# Changing a nanobody's contacts with a lipid transfer protein

The target is a phosphatidylglycerol/phosphatidylinositol transfer protein from Mortierellaceae.

Target sequence: MKFITAVAAFVLAAVANAQTQPTFTNCATGATDLVINSFSLSPYPLCIGQNVCATGNGQLSAPVTAGAKLNIVGKYLNRIVYTDAHDLCTLLGNQGHPCPVPVTLTSITACVLVKTTAPAGIPVQLQISATNGNGHVLFCQSANGVLAQNC

Starting nanobody, numbered sequentially along the chain: QVQLQESGGGLVQAGGSLRLSCAASGRTDDLFAVGWFRQAPGKEREFVATILLIFPGTYYTDSVKGRFTISRDNAKNTVYLQMNSLKPDDTAVYYCAAKEEPPDDFRDESSYAYWGQGTQVTVSS

Backbone model:
Amino acid sequence: MKFITAVAAFVLAAVANAQTQPTFTNCATGATDLVINSFSLSPYPLCIGQNVCATGNGQLSAPVTAGAKLNIVGKYLNRIVYTDAHDLCTLLGNQGHPCPVPVTLTSITACVLVKTTAPAGIPVQLQISATNGNGHVLFCQSANGVLAQNC
Amino acid sequence: QVQLQESGGGLVQAGGSLRLSCAASGRTDDLFAVGWFRQAPGKEREFVATILLIFPGTYYTDSVKGRFTISRDNAKNTVYLQMNSLKPDDTAVYYCAAKEEPPDDFRDESSYAYWGQGTQVTVSS
Repeated sequence: MKFITAVAAFVLAAVANAQTQPTFTNCATGATDLVINSFSLSPYPLCIGQNVCATGNGQLSAPVTAGAKLNIVGKYLNRIVYTDAHDLCTLLGNQGHPCPVPVTLTSITACVLVKTTAPAGIPVQLQISATNGNGHVLFCQSANGVLAQNC
Repeated sequence: QVQLQESGGGLVQAGGSLRLSCAASGRTDDLFAVGWFRQAPGKEREFVATILLIFPGTYYTDSVKGRFTISRDNAKNTVYLQMNSLKPDDTAVYYCAAKEEPPDDFRDESSYAYWGQGTQVTVSS
């Protein structure tokens, strides 16, 4: 009987409404200089044209150094609908942690503008990734169902 | 490569209407948006309207909002600009433009990779 399974699916969909912080998972295929235990966005849902801060908690195995880059890609129906790129050391310096960021730092926050071209009201697959100044992958975090709105 | 062909321009009295068409051909599968820009004599080219092709979205410059409507016909690879309540100030060469990537600003003409040849719209008083 498939009815019990269908009821559970409806309940899960309702719980995953726009107020729920997106679930981020590791998308790196190999070793990374930052191992992330938790990753979150504030505020959420995203406000188009306003700042959002991403906070990653975890452990560095190498300092974050000059030349580190942050990349943001959003997809909808397997099409790229949003891209953004930043100098990560500039963003970290704005948070009081100029590069080189020592391996002893366990909480890393970067804040960026949500561009005015961000899609409103559609569930975006969001990938946030970074490369370190040494050329290594720093981290990769991906979430489905990320929502942005006009506030 | 994408090719854009505008049509539908002409002479019209103030208060009248025209519909411009932008037919897209070539490798159109990857287009993100199609927009209209216009250039009046002695002025810089300015943004008019944009329609998103990947997900719903339309954007207008303030001076045309409520009078102009941008739309698309997916079957014909054609974008339309319906221009109502035309004013002499709407006189310009109208250009269709297309882009493959999400822009920082839909009004930024430098982000559009493909351009049509332009079609003249003249609104007489």

All structures and binding changes described here are computed predictions, not laboratory measurements.

## Mutant 1: E100R

The binder's Glu100, in CDR3, has no steady contact with the target, and E100R reverses its charge. Introducing this change decreases the predicted affinity, so Glu100 stays. The mutant cannot be placed on the target with confidence. One possibility is that the added positive charge is unwelcome at a site that carries the target's Arg79 and Lys115.

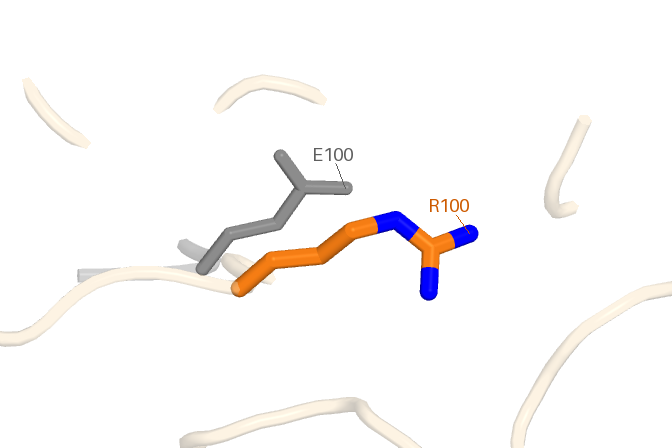
E100R, with no target residue near enough to draw; close-ups show the old side chain in gray, the new one in orange and target residues in blue. Each close-up shows one of several predicted models, with close polar atoms joined by dashes; the description keeps to bonds found in a majority of the models.

## Mutant 2: L31R

In CDR1, the binder's Leu31 only grazes the target's Arg79. Following L31R, the complex shows impaired binding in the prediction, and the change is dropped. No reliable binding mode emerges. Repulsion between the new arginine and Arg79 is a plausible cause.

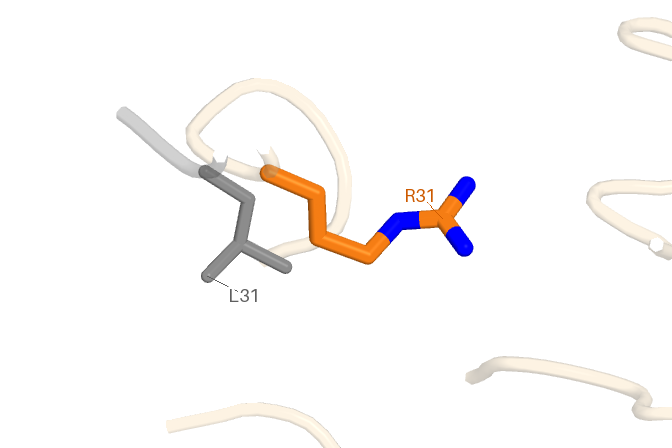
L31R, with no target residue close enough to appear.

## Mutant 3: D29R and F55L

The binder's Asp29, in CDR1, forms a backbone hydrogen bond with the target's Arg79. Its Phe55, in CDR2, rests against the target's Val81, Pro119 and Ile122. Together, D29R and F55L leave the predicted hold on the target much looser, and neither is kept. The mutant's position is uncertain. A positive charge near Arg79 and the loss of a ring from a hydrophobic patch could each be costly, but their effects cannot be separated.

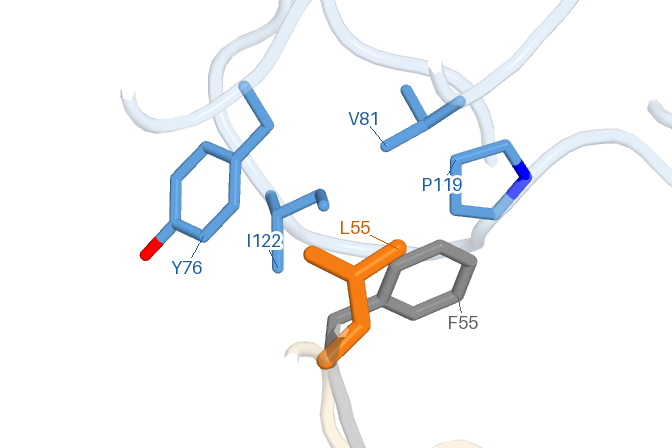
F55L beside the target's Tyr76, Val81, Pro119 and Ile122.

## Mutant 4: P102I

The binder's Pro102, in CDR3, lies against a target strand at Ile80, Val81 and Tyr82. Introducing P102I sharply decreases the predicted affinity, so the proline remains. The model no longer settles on a bound arrangement. Isoleucine is also hydrophobic, which suggests that proline's compact shape, or its restraint of the backbone, is what suits this spot.

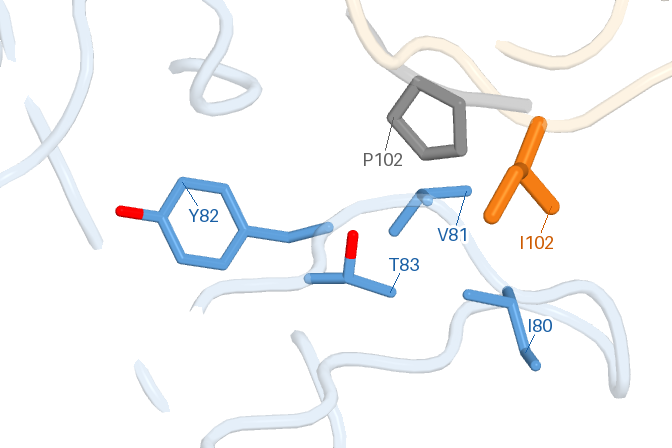
P102I with the target's Ile80, Val81, Tyr82 and Thr83.

## Mutant 5: F55G

This change removes the side chain that the binder's Phe55 lays across the target's Val81, Pro119 and Ile122. Following F55G, predicted binding is impaired, and the mutant is set aside. Its placement on the target is unreliable. Glycine probably leaves the hydrophobic patch uncovered and may also make CDR2 more flexible.

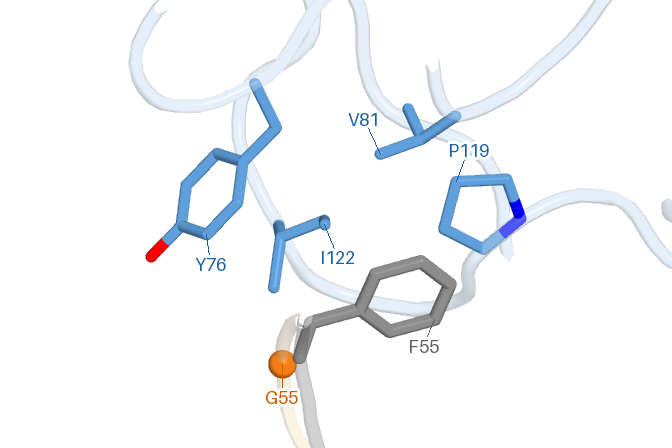
F55G, laid onto the earlier design's pose, with the target's Tyr76, Val81, Pro119 and Ile122.

## Mutant 6: P103L

The binder's Pro103, in CDR3, makes a backbone hydrogen bond to Thr117 in a target loop. P103L leaves the predicted hold far looser and is discarded. No convincing complex is modelled. Although leucine has the same backbone carbonyl, the proline ring may be needed to keep that group pointing at Thr117.

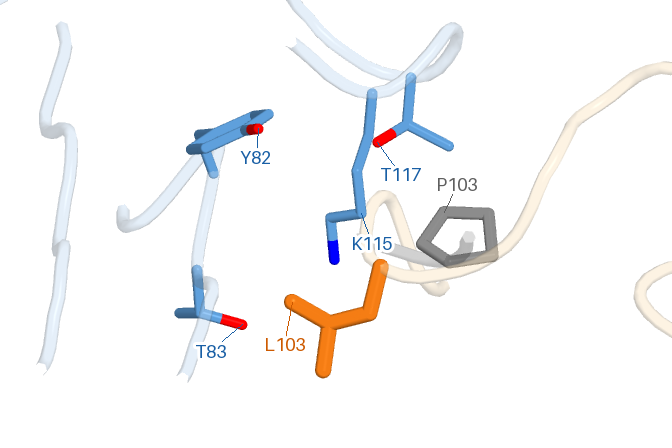
P103L among the target's Tyr82, Thr83, Lys115 and Thr117.

## Mutant 7: K99M

The binder's Lys99, at the start of CDR3, makes no lasting contact with the target. Introducing K99M greatly increases the predicted affinity, and this mutant becomes the best design so far. Met99 has no steady contact either, so direct interactions do not explain the gain. Methionine is similar in length but uncharged, and it may support the loop better or ease repulsion from the target's basic residues.

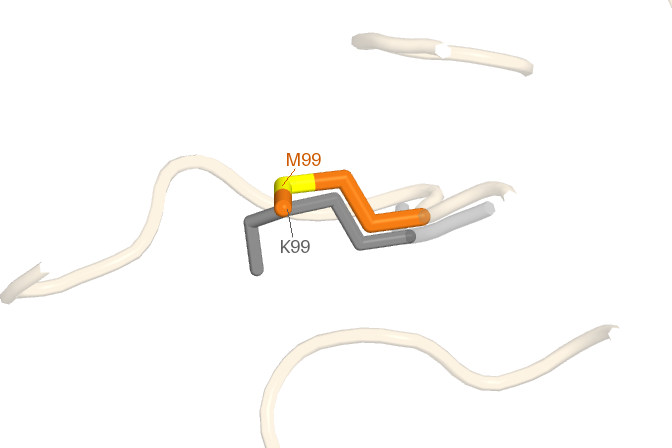
K99M, with no target residue within drawing range.

## Mutant 8: D29S

In the K99M design, the binder's Asp29 still has its backbone hydrogen bond to the target's Arg79. Following D29S, the modelled complex shows impaired binding, so Asp29 is retained. Ser29 merely brushes Arg79, and extra packing between the binder's Asp104 and the target's Lys115 does not compensate. Aspartate may help position the CDR1 backbone, or its charge may attract the arginine.

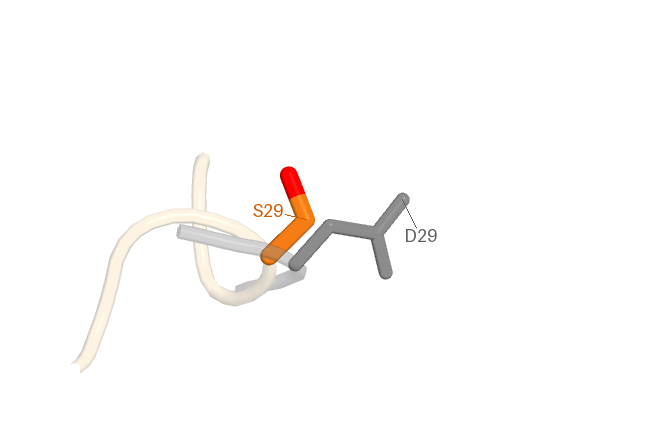
D29S, with no target residue near enough to show.

## Mutant 9: D104S

The binder's Asp104, in CDR3, forms a salt bridge with the target's Lys115. D104S leaves the predicted hold looser than in the best design so far, and it is not adopted. Ser104 still hydrogen-bonds to Lys115. A neutral hydroxyl apparently cannot replace the full attraction between opposite charges.

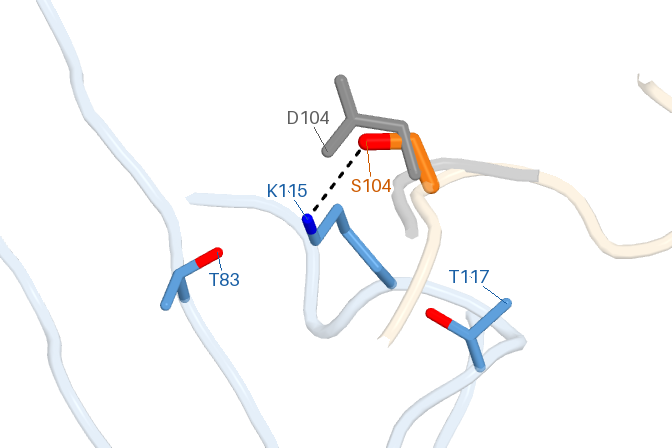
D104S with the target's Thr83, Lys115 and Thr117.

## Mutant 10: F55W

In the best design so far, the binder's Phe55 touches the target's Tyr76 as well as Val81, Pro119 and Ile122. Introducing F55W decreases the predicted affinity, so the change is dropped. Trp55 keeps the contacts with Val81, Pro119 and Ile122 but loses Tyr76. The patch seems to fit a single six-membered ring better than the bulkier indole.

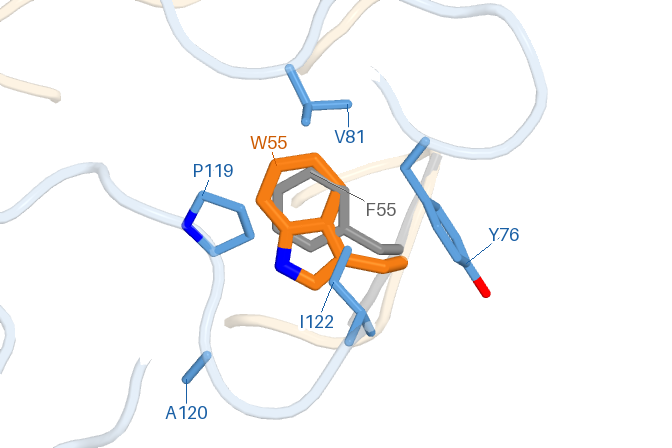
F55W against the target's Tyr76, Val81, Pro119, Ala120 and Ile122.

## Mutant 11: I54S and F55P

In CDR2, the binder's Ile54 leans on the target's Arg79, while Phe55 covers the patch from Tyr76 to Ile122. Following I54S and F55P, predicted binding is severely impaired, and both changes are discarded. The binder's location becomes uncertain. The pair removes much of the loop's nonpolar surface, and proline may distort its backbone, but neither change can be singled out.

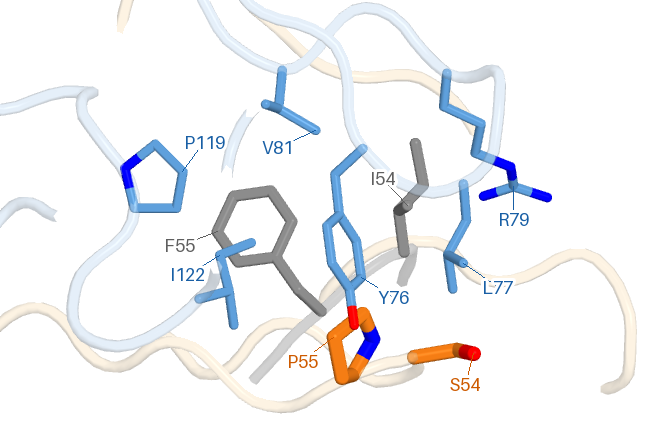
F55P and I54S near the target's Tyr76, Leu77, Arg79, Val81, Pro119 and Ile122.

## Mutant 12: D104L

Here leucine replaces the binder's Asp104, the salt-bridge partner of the target's Lys115. D104L leaves the predicted hold much looser, so the aspartate stays. The prediction yields no dependable complex. Leucine offers the lysine neither a charge nor a side-chain hydrogen bond, which may explain why it costs more than serine.

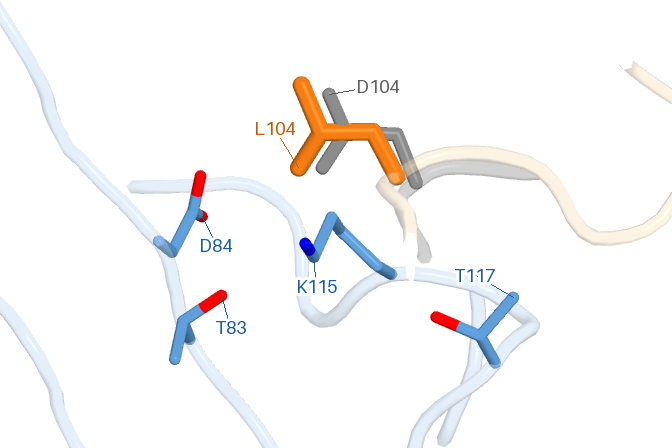
D104L, laid onto the earlier design's pose, with the target's Thr83, Asp84, Lys115 and Thr117.

## Mutant 13: E100W

In the best design so far, the binder's Glu100 makes slight contact with the target's Arg79. Introducing E100W decreases the predicted affinity, and the mutant is set aside. Trp100 finds no steady partner on the target. Arginine and tryptophan both remove a negative charge and both fare worse, so glutamate may contribute through attraction at a distance.

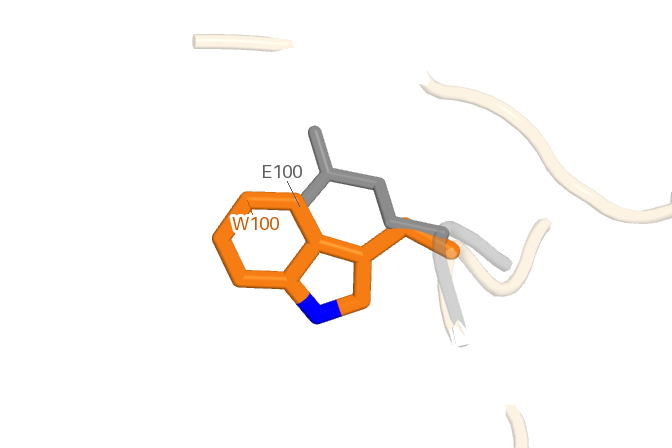
E100W, with no target residue close enough to draw.

## Mutant 14: D30E and F55Y

The binder's Asp30, in CDR1, has a backbone hydrogen bond to the target's Arg79, and its Phe55 sits on Tyr76, Val81, Pro119 and Ile122. Following D30E and F55Y, the complex shows improved binding in the prediction. Both changes join K99M in the best design so far.

Glu30 keeps the hydrogen bond and Tyr55 keeps the same packing partners, so the contacts do not reveal the source of the gain. One change preserves a negative charge while extending its reach, and the other preserves the ring while adding a hydroxyl. Either or both could be responsible.

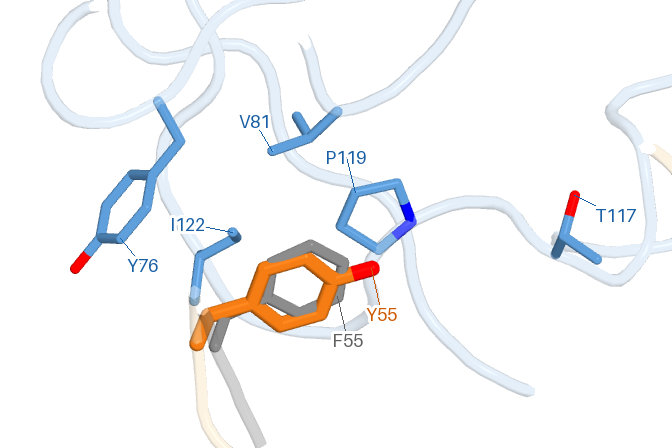
F55Y with the target's Tyr76, Val81, Thr117, Pro119 and Ile122.

## Mutant 15: F106Y

The binder's Phe106, in CDR3, rests on the target's Thr117. F106Y leaves the predicted hold about as it was, and Phe106 is kept. Tyr106 meets Thr117 too, suggesting that the ring supplies the contact and the hydroxyl adds little.

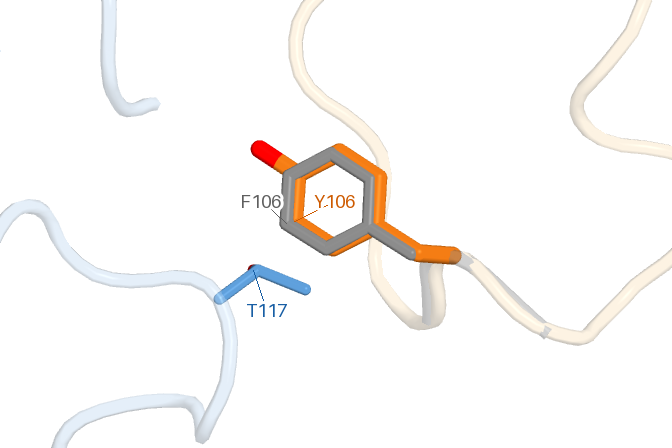
F106Y next to the target's Thr117.

## Mutant 16: D29W and Y55L

The binder's Asp29 hydrogen-bonds through its backbone to the target's Arg79, and its Tyr55 spans Tyr76, Val81, Pro119 and Ile122. Introducing D29W and Y55L greatly decreases the predicted affinity, and neither is carried forward. Trp29 only skims Arg79, the neighboring Glu30 loses its own bond to that arginine, and Leu55 reaches just Pro119. Both CDR1 and CDR2 give up contacts, so the loss cannot be assigned to one change.

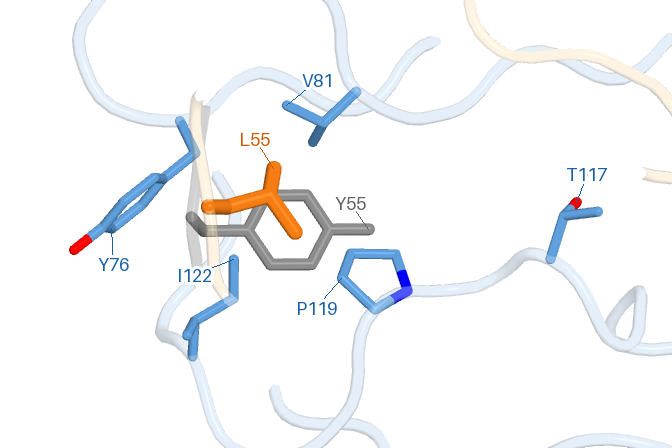
Y55L with the target's Tyr76, Val81, Thr117, Pro119 and Ile122.

## Mutant 17: L52V

The binder's Leu52, in CDR2, has no persistent contact with the target. Following L52V, the complex shows improved predicted binding, and the change is kept. Val52 has no steady contact either, but the binder's Ile54 now also reaches the target's Val81. The smaller, branched side chain may let CDR2 settle closer to the strand.

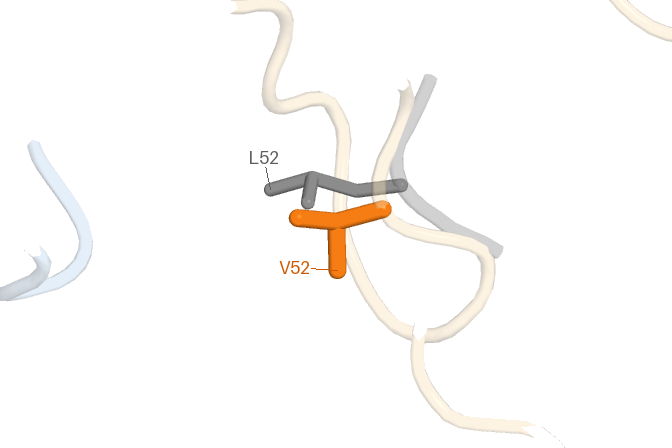
L52V, with no target residue near enough to appear.

## The resulting design

The best design overall carries D30E, L52V, F55Y and K99M. Its interface is modelled with confidence, and it is predicted to bind far better than the starting nanobody. In this model, the backbone hydrogen bond from CDR1 to the target's Arg79 comes from Leu31 rather than residues 29 and 30.

Final sequence: QVQLQESGGGLVQAGGSLRLSCAASGRTDELFAVGWFRQAPGKEREFVATIVLIYPGTYYTDSVKGRFTISRDNAKNTVYLQMNSLKPDDTAVYYCAAMEEPPDDFRDESSYAYWGQGTQVTVSS

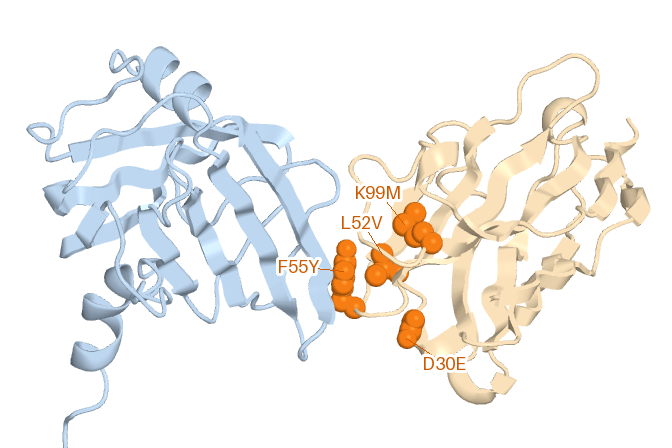
The whole final complex, with the target in pale blue, the binder in pale orange and the side chains that differ from the start as orange spheres.

## What this target wants from a binder

The predictions favor a single aromatic ring at binder position 55, covering the target's Tyr76, Val81, Pro119 and Ile122, with the nonpolar Ile54 and Phe32 also meeting Val81. In CDR3, they favor proline at 102 against the Ile80–Tyr82 strand, proline at 103 for the backbone bond to Thr117, and aspartate at 104 to pair with Lys115. Phenylalanine and tyrosine serve about equally at 106.

Around the target's Arg79, the favored binder has a backbone hydrogen bond from CDR1 and acidic residues at 29, 30 and 100. Behind the contact surface, methionine at 99 and valine at 52 improve predicted binding without steadily touching the target.

The predictions argue against arginine at 31 or 100, losing the negative charge at 29, 100 or 104, swapping either CDR3 proline for a larger aliphatic residue, and removing the ring at 55 or enlarging it to tryptophan.